The target is glutamyl-tRNA amidotransferase from Candidatus Roizmanbacteria, possibly a single domain of it.

Target sequence: MSKFQCPIFEFCHWDLELYLTFDIGYWGFLCYTYFMLRQQIQADIIRFAKEKKQQEVEVLRGIFSAIKNQEIELKRELNDEEVIKILKKYTKDLKEANEMFEVGGRDDLIEQNNSEIEIVSVYMPPELSDEEIEKTVRTVLEKMPDEKNVGRLIGLSVKELAGGADGSRVAEIVRKIVN

Starting minibinder sequence: SPLIDIIINELYDLMVKGNPRARAAARRIAKKLMGRDDDDDDDEEIPEAAAAMLERAARNGGDVDDADQRRVLRLLR

In silico complex, binder last:
């Protein structure tokens, strides 16, 4: 019996022996641990090393080192939300460096940082679109229709978005709406 | 100041090529150096301290010594 589609049908024999050779208790536990973000990053370090993708290995090892340092401090393993927080800080630091590199005319370093950001982005939830950010900003404005302090609007909008958007993107959208 | 610009570019390289501690230190120091208004008040002490820190980090595999970082940051306020 096969409810699961196989692209090459002639290699997919649905016999009961396949079900019996996979002890779901033990194998299910191993598969479950692969779905946690911490374990996914650790497994990907090994996979990228076998694929000889040196840059990905170096970036992920640096991130995993930051995870381990936090785990030592907390004396427990990090959950997915805590790992995402580390990834967001890593990305934010790279973007801040890029602002300095732009002033210094170091486009070569910006390109390197953007490559790292792209690698990290695979493990993060999708960023909110400009339309979703604008919707939230307009909601904040409806609660405070006479507010003239752009900085306060930005701060409240960033808080309402719960870290789903970079503060500079929120600031640009707020300025666009208020003007 | 040309000397401070050289130091900032060395810090930029460290911000990309350094380990996580060195990257954080380089970022903090570069940000403070870039925020200074009086390049004419160039105290030879600040560029000399930053250069010494970077030279020791290069010998120590890119690792920035905590005492060096604190000294440079103290001079920068």
């Amino acid at each position: 019996m096969s409810k699961f589609q196989c692209p090459i049908f002639e290699f997919c024999h649905w016999d009961l022996e396949l079900y019996l050779t996979f002890d779901i208790g033990y194998w299910g536990f191993l598969c479950y641990t692969y779905f946690m973000l911490r374990q996914q990053i650790q497994a990907d370090i090994i996979r990228f090393a076998k694929e000889k993708k040196q840059q990905e290995v170096e970036v992920l090892r640096g991130i995993f080192s930051a995870i381990k340092n936090q785990e030592i401090e907390l004396k427990r393993e990090l959950n997915d939300e805590e790992v995402i927080k580390i990834l967001k800080k890593y990305t934010k630091d790279l973007k801040e460096a890029n602002e300095m590199f732009e002033v210094g005319g170091r486009d070569d370093l910006i390109e390197q940082n953007n490559s790292e950001i792209e690698i990290v982005s695979v493990y993060m939830p999708p960023e909110l679109s400009d339309e979703e950010i604008e919707k939230t900003v307009r909601t904040v404005l409806e609660k405070m229709p006479d507010e003239k302090n752009v900085g306060r609007l930005i701060g409240l909008s960033v808080k309402e978005l719960a870290g789903g958007a970079d503060g500079s993107r929120v600031a640009e959208i707020v300025r666009k709406i208020v003007n | 100041s040309p000397l401070i610009d050289i130091i900032i570019n060395e810090l930029y390289d460290l911000m990309v090529k350094g380990n996580p501690r060195a990257r954080a230190a380089a970022r903090r120091i570069a940000k403070k150096l870039m925020g200074r208004d009086d390049d004419d008040d160039d105290d030879e002490e600040i560029p000399e301290a930053a250069a010494a820190m970077l030279e020791r980090a290069a010998r120590n595999g890119g690792d920035v010594d905590d005492a060096d970082q604190r000294r440079v940051l103290r001079l920068l306020r």

All structures and effects on binding are a prediction model's presumably reasonable guesses, not measurements.

The binder's P20, in helix 2, makes no steady target contact. Following P20->L, how does binding compare with the starting design's?

Result: It is predicted to be worse, so P20 stays. No reliable pose emerges to explain why.

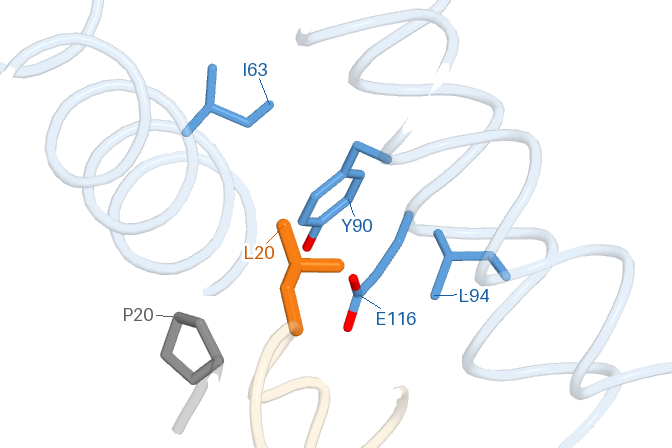
P20->L overlaid on the earlier pose, with the old side chain gray, the new one orange, and target I63, Y90, L94 and E116 blue. Dashes in these pictures mark polar contacts in a single prediction; only those that persist from model to model count as bonds in the text.

The binder's M15, in helix 1, rests against target A97, M100 and F101. True or false: with M15->E, the binder no longer binds as well as the starting design?

Result: True, predicted binding is far weaker, and M15 stays. The pose becomes uncertain, probably because burying a charge against this nonpolar patch is costly.

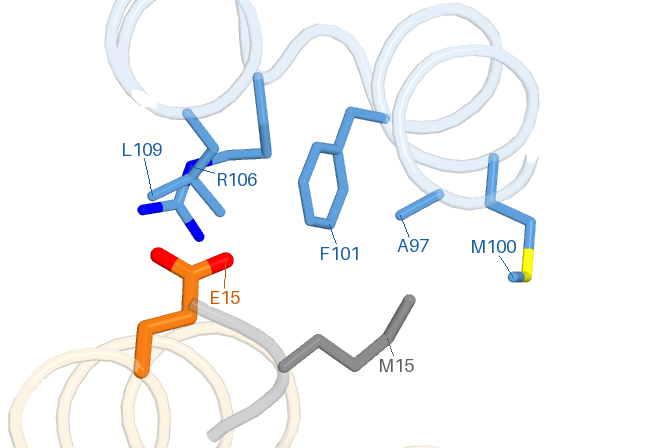
M15->E overlaid near target A97, M100 and F101.

The binder's D66, in helix 4, has no stable contact with the target. Does D66->R improve, impair or maintain binding?

Result: It likely improves predicted binding and is carried forward. R66 also lacks a steady partner, and binder M34 loses contact with target V103, so the contacts do not explain the gain.

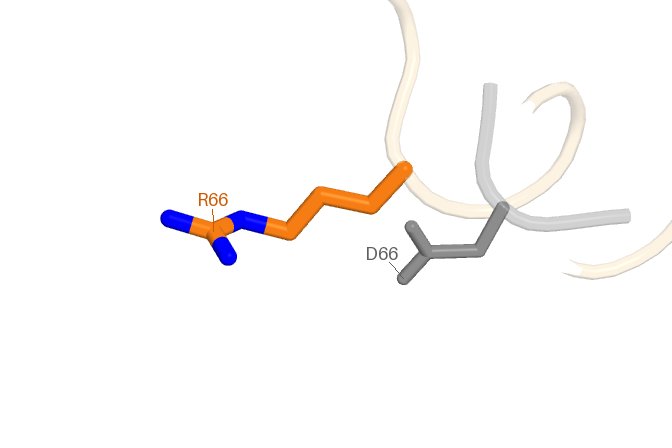
D66->R, with no target residue close enough to draw.

The binder's Y12, in helix 1, touches target M100 and F101 and hydrogen-bonds to M100's backbone. In helix 2, R27 forms a salt bridge with target D93, and M34 meets target M100. Following Y12->E, R27->H and M34->G, how does this mutant compare with the best design so far?

Result: It is predicted to bind far worse and is dropped. It has no dependable pose. Losing an aromatic ring, a salt bridge or nonpolar bulk could each contribute.

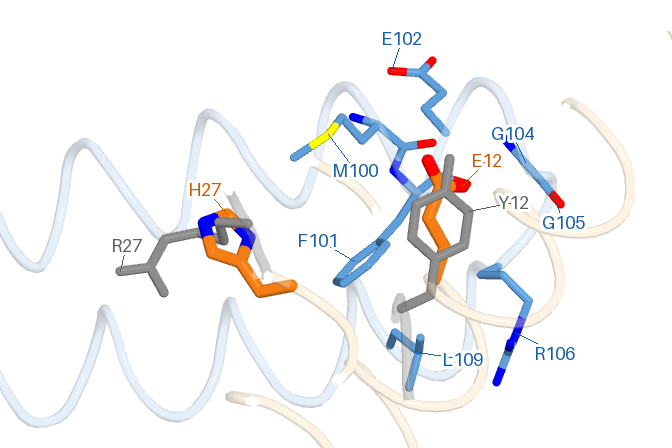
Y12->E and R27->H overlaid, with target M100, F101 and R106.

True or false: Y12->F alone, at the binder residue that touches target M100 and F101 and bonds to M100's backbone, weakens binding?

Result: True, modelled binding falls sharply, so Y12 stays. The mutant cannot be placed reliably. Phenylalanine keeps the ring but lacks the hydroxyl, suggesting that this particular design depends on the hydrogen bond.

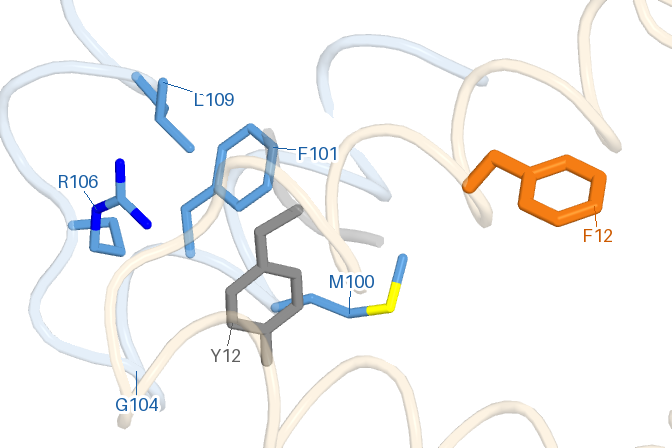
Y12->F overlaid near target M100, F101 and R106.

The binder's G35, in helix 2, has no steady target partner. Would you expect G35->A to improve, impair or maintain binding?

Result: An improvement is predicted, and A35 is kept. It makes no lasting contact itself, but binder R23 gains a hydrogen bond to target Y90, while R27 and M34 settle against target M100 and V103, respectively. Alanine favors helices more than glycine does and may steady this one.

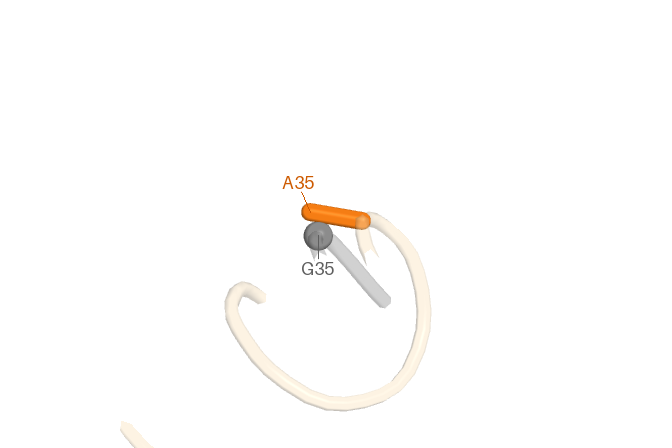
G35->A, with no target residue within drawing range.

The binder's V16, in helix 1, nestles against target F101, L109 and Q112. Its R23 bonds with target Y90 and E116, and its K31 pairs with target E96. After V16->I, R23->Y and K31->R, how does binding compare with the best design so far?

Result: Computed binding is much worse, and none is kept. No clear pose forms. Crowding at position 16 or loss of R23's salt bridge might be responsible, but the effects cannot be separated.

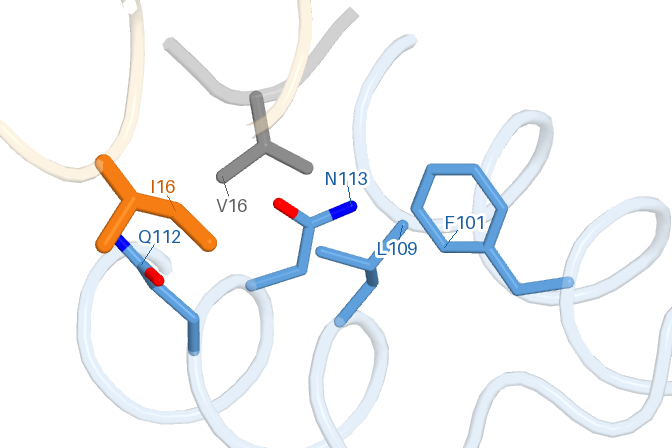
V16->I overlaid near target F101, L109 and Q112.

The binder's P20 now grazes target G62. True or false: with R66 and A35 in place, P20->L weakens binding?

Result: False; predicted binding improves, and L20 is carried forward. Leucine lies against target Y90, although binder M15 loses target A97. The same substitution hurt earlier, so its benefit apparently depends on R66, A35 or both.

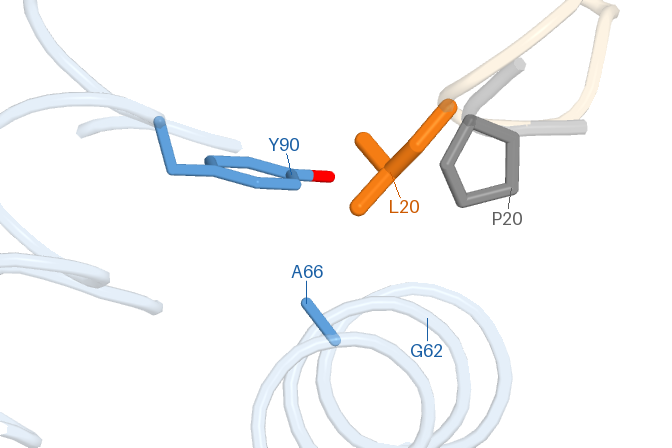
P20->L beside target G62, A66 and Y90.

The binder's V16 still sits against target F101, L109 and Q112. Does V16->D improve, impair or maintain binding?

Result: It is expected to impair binding severely, so V16 stays. The pose is unreliable, plausibly because aspartate brings a charge into a largely greasy site.

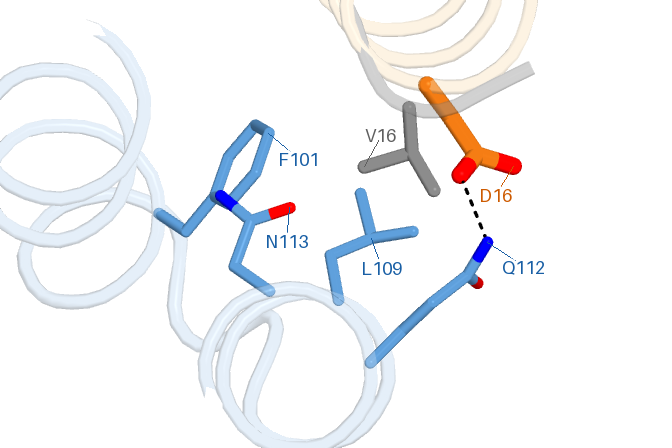
V16->D with target F101, L109 and Q112.

The binder's K31, in helix 2, lies along target E96 and M100, forming a salt bridge with E96. Following K31->R alone, how does the mutant compare with the best design so far?

Result: It is predicted to bind comparably, and K31 stays. Arginine only brushes those two residues, suggesting that the salt bridge is not essential.

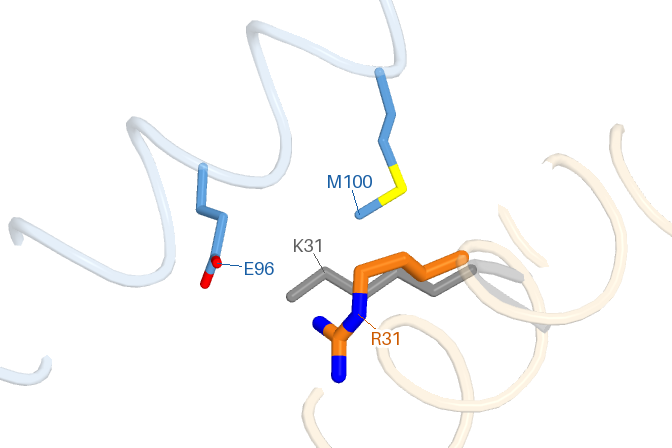
K31->R beside target E96 and M100.

The binder's L20 leans on target Y90. True or false: with L20->E, the binder no longer binds as well?

Result: True, it binds far less well in the model, and L20 stays. Glutamate still reaches Y90, and binder R27 is no longer close to the like-charged target K89. The penalty may come from partly burying a carboxylate.

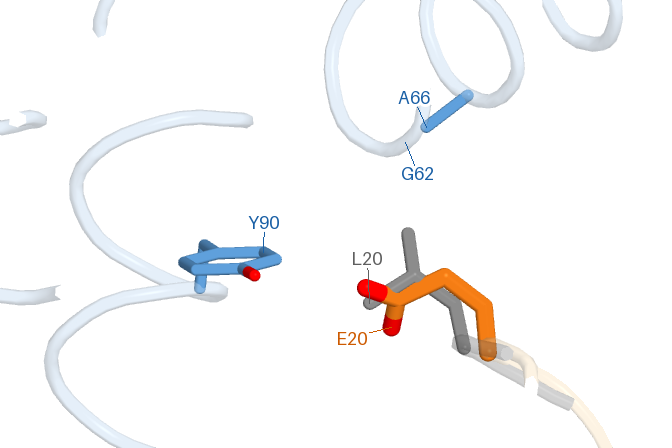
L20->E beside target G62, A66 and Y90.

The binder's Y12 now touches target M100, F101 and R106 and retains its bond to M100's backbone. Is Y12->H likely to improve, impair or maintain binding?

Result: It greatly impairs predicted binding and is dropped. The pose shifts, with H12 meeting target F101, L109 and Q112 and hydrogen-bonding to N113. Binder V16 trades target F101 and L109 for E116, and binder D13 loses target R106. New contacts from binder K17 to target E58 and binder A30 to target M100 apparently cannot compensate. The smaller, more polar ring may anchor helix 1 poorly.

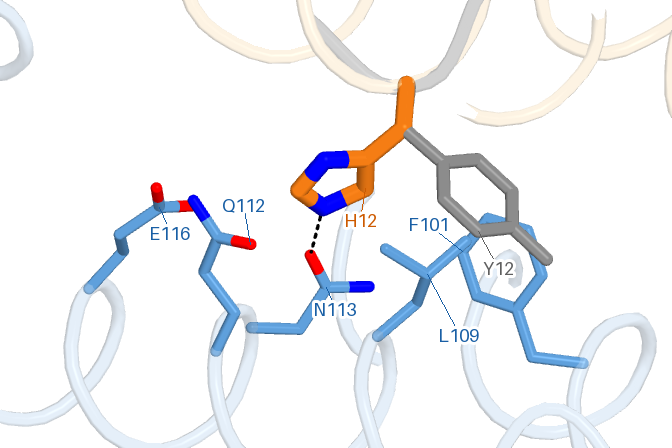
Y12->H in the new pose, with the old binder overlaid and target F101, L109, Q112 and N113.

The binder's D13, in helix 1, forms a salt bridge with target R106. Following D13->W, how does binding compare with the best design so far?

Result: It is predicted to be far worse, so D13 stays. Tryptophan finds no steady partner, and binder N9 also loses its hydrogen bond to R106. The aspartate probably helps hold that arginine in place.

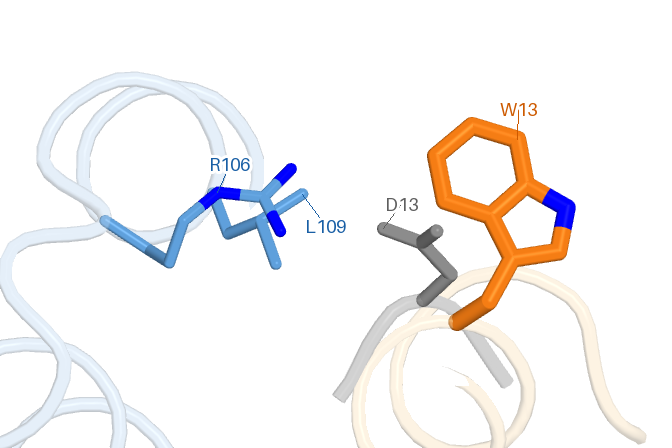
D13->W with target R106 and L109.

True or false: L20->W, at the binder residue resting on target Y90, weakens binding?

Result: True, computed binding drops steeply, and L20 stays. Tryptophan touches target G62, I63, A66 and Y90, yet the wider contact brings no gain. Its bulk may fit awkwardly here.

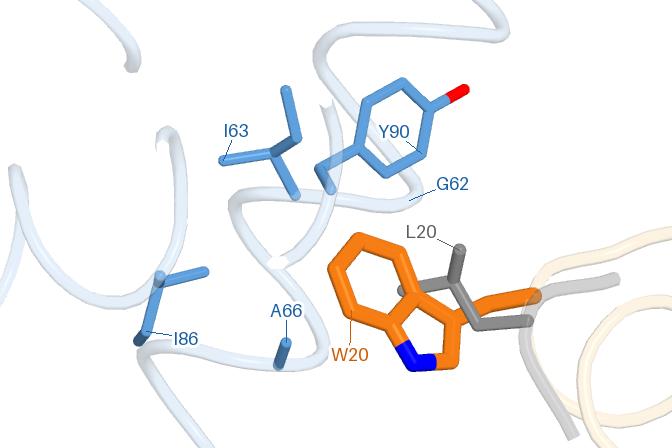
L20->W among target G62, I63, A66, I86 and Y90.

The binder's L20 touches target Y90. Its R27 pairs with target D93 and E96 and lies against M100, near the positive K89, while its K31 meets target E96 and M100. Do L20->V, R27->T and K31->R together improve, impair or maintain binding?

Result: They are expected to impair it greatly and are dropped. No trustworthy pose emerges. Since K31->R alone changes little, suspicion falls on losing R27's salt bridges, shortening residue 20, or both.

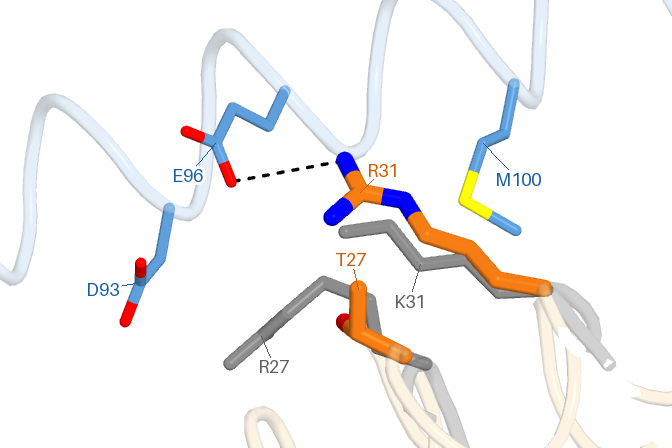
R27->T and K31->R with target D93, E96 and M100.

The binder's N9, in helix 1, hydrogen-bonds to target R106. Its Y12 touches target M100, F101 and R106 and bonds to M100's backbone, and its L20 meets target Y90. Following N9->Q, Y12->F and L20->N, how does the mutant compare with the best design so far?

Result: It is predicted to bind better, and all three are kept. Q9 both bonds to and rests against R106, F12 retains the ring contacts without the hydrogen bond, and N20 bonds to the backbone of target G62. Binder M15 regains target A97. Y12->F alone hurt an earlier design, so the new contacts may offset the missing hydroxyl, but no single substitution can be credited.

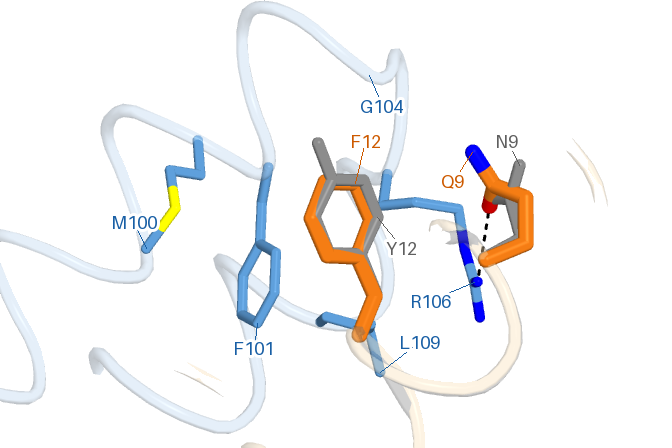
Y12->F and N9->Q with target M100, F101 and R106.

The binder's M34, in helix 2, covers target M100 and V103. True or false: with M34->E, the binder no longer binds as well?

Result: True, predicted binding is far weaker, and M34 stays. The pose is uncertain; a charged side chain probably suits these nonpolar partners poorly.

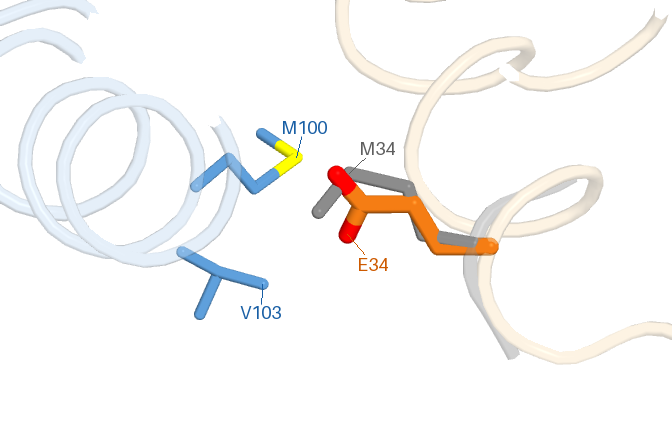
M34->E overlaid near target M100 and V103.

The best design overall carries N9->Q, Y12->F, L20->N (originally P20), G35->A and D66->R. It has a confidently modelled interface and is predicted to bind far better than the start.

Final sequence: SPLIDIIIQELFDLMVKGNNRARAAARRIAKKLMARDDDDDDDEEIPEAAAAMLERAARNGGDVDRADQRRVLRLLR

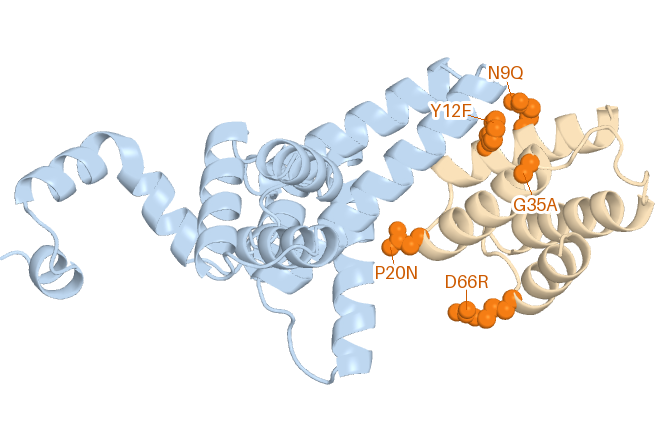
The final complex, with the target pale blue, the binder pale orange and side chains that differ from the start as orange spheres.

The predictions favor a binder that covers target A97, M100, F101, V103 and L109 with nonpolar side chains: an aromatic ring at 12, methionines at 15 and 34, and valine at 16. Phenylalanine at 12 succeeds only in the mutant that also carries Q9 and N20.

Around this core, the favored design sets Q9 and D13 against target R106, R23 against target Y90 and E116, and R27 against target D93, though neither binder arginine is tested alone. Binder position 31 accepts lysine or arginine. Position 20 suits a medium-sized, uncharged residue, leucine or asparagine depending on the surrounding sequence, and A35 and R66 appear to help indirectly. The predictions disfavor acidic residues at binder positions 15, 16, 20 and 34, histidine at 12, and tryptophan at 13 or 20.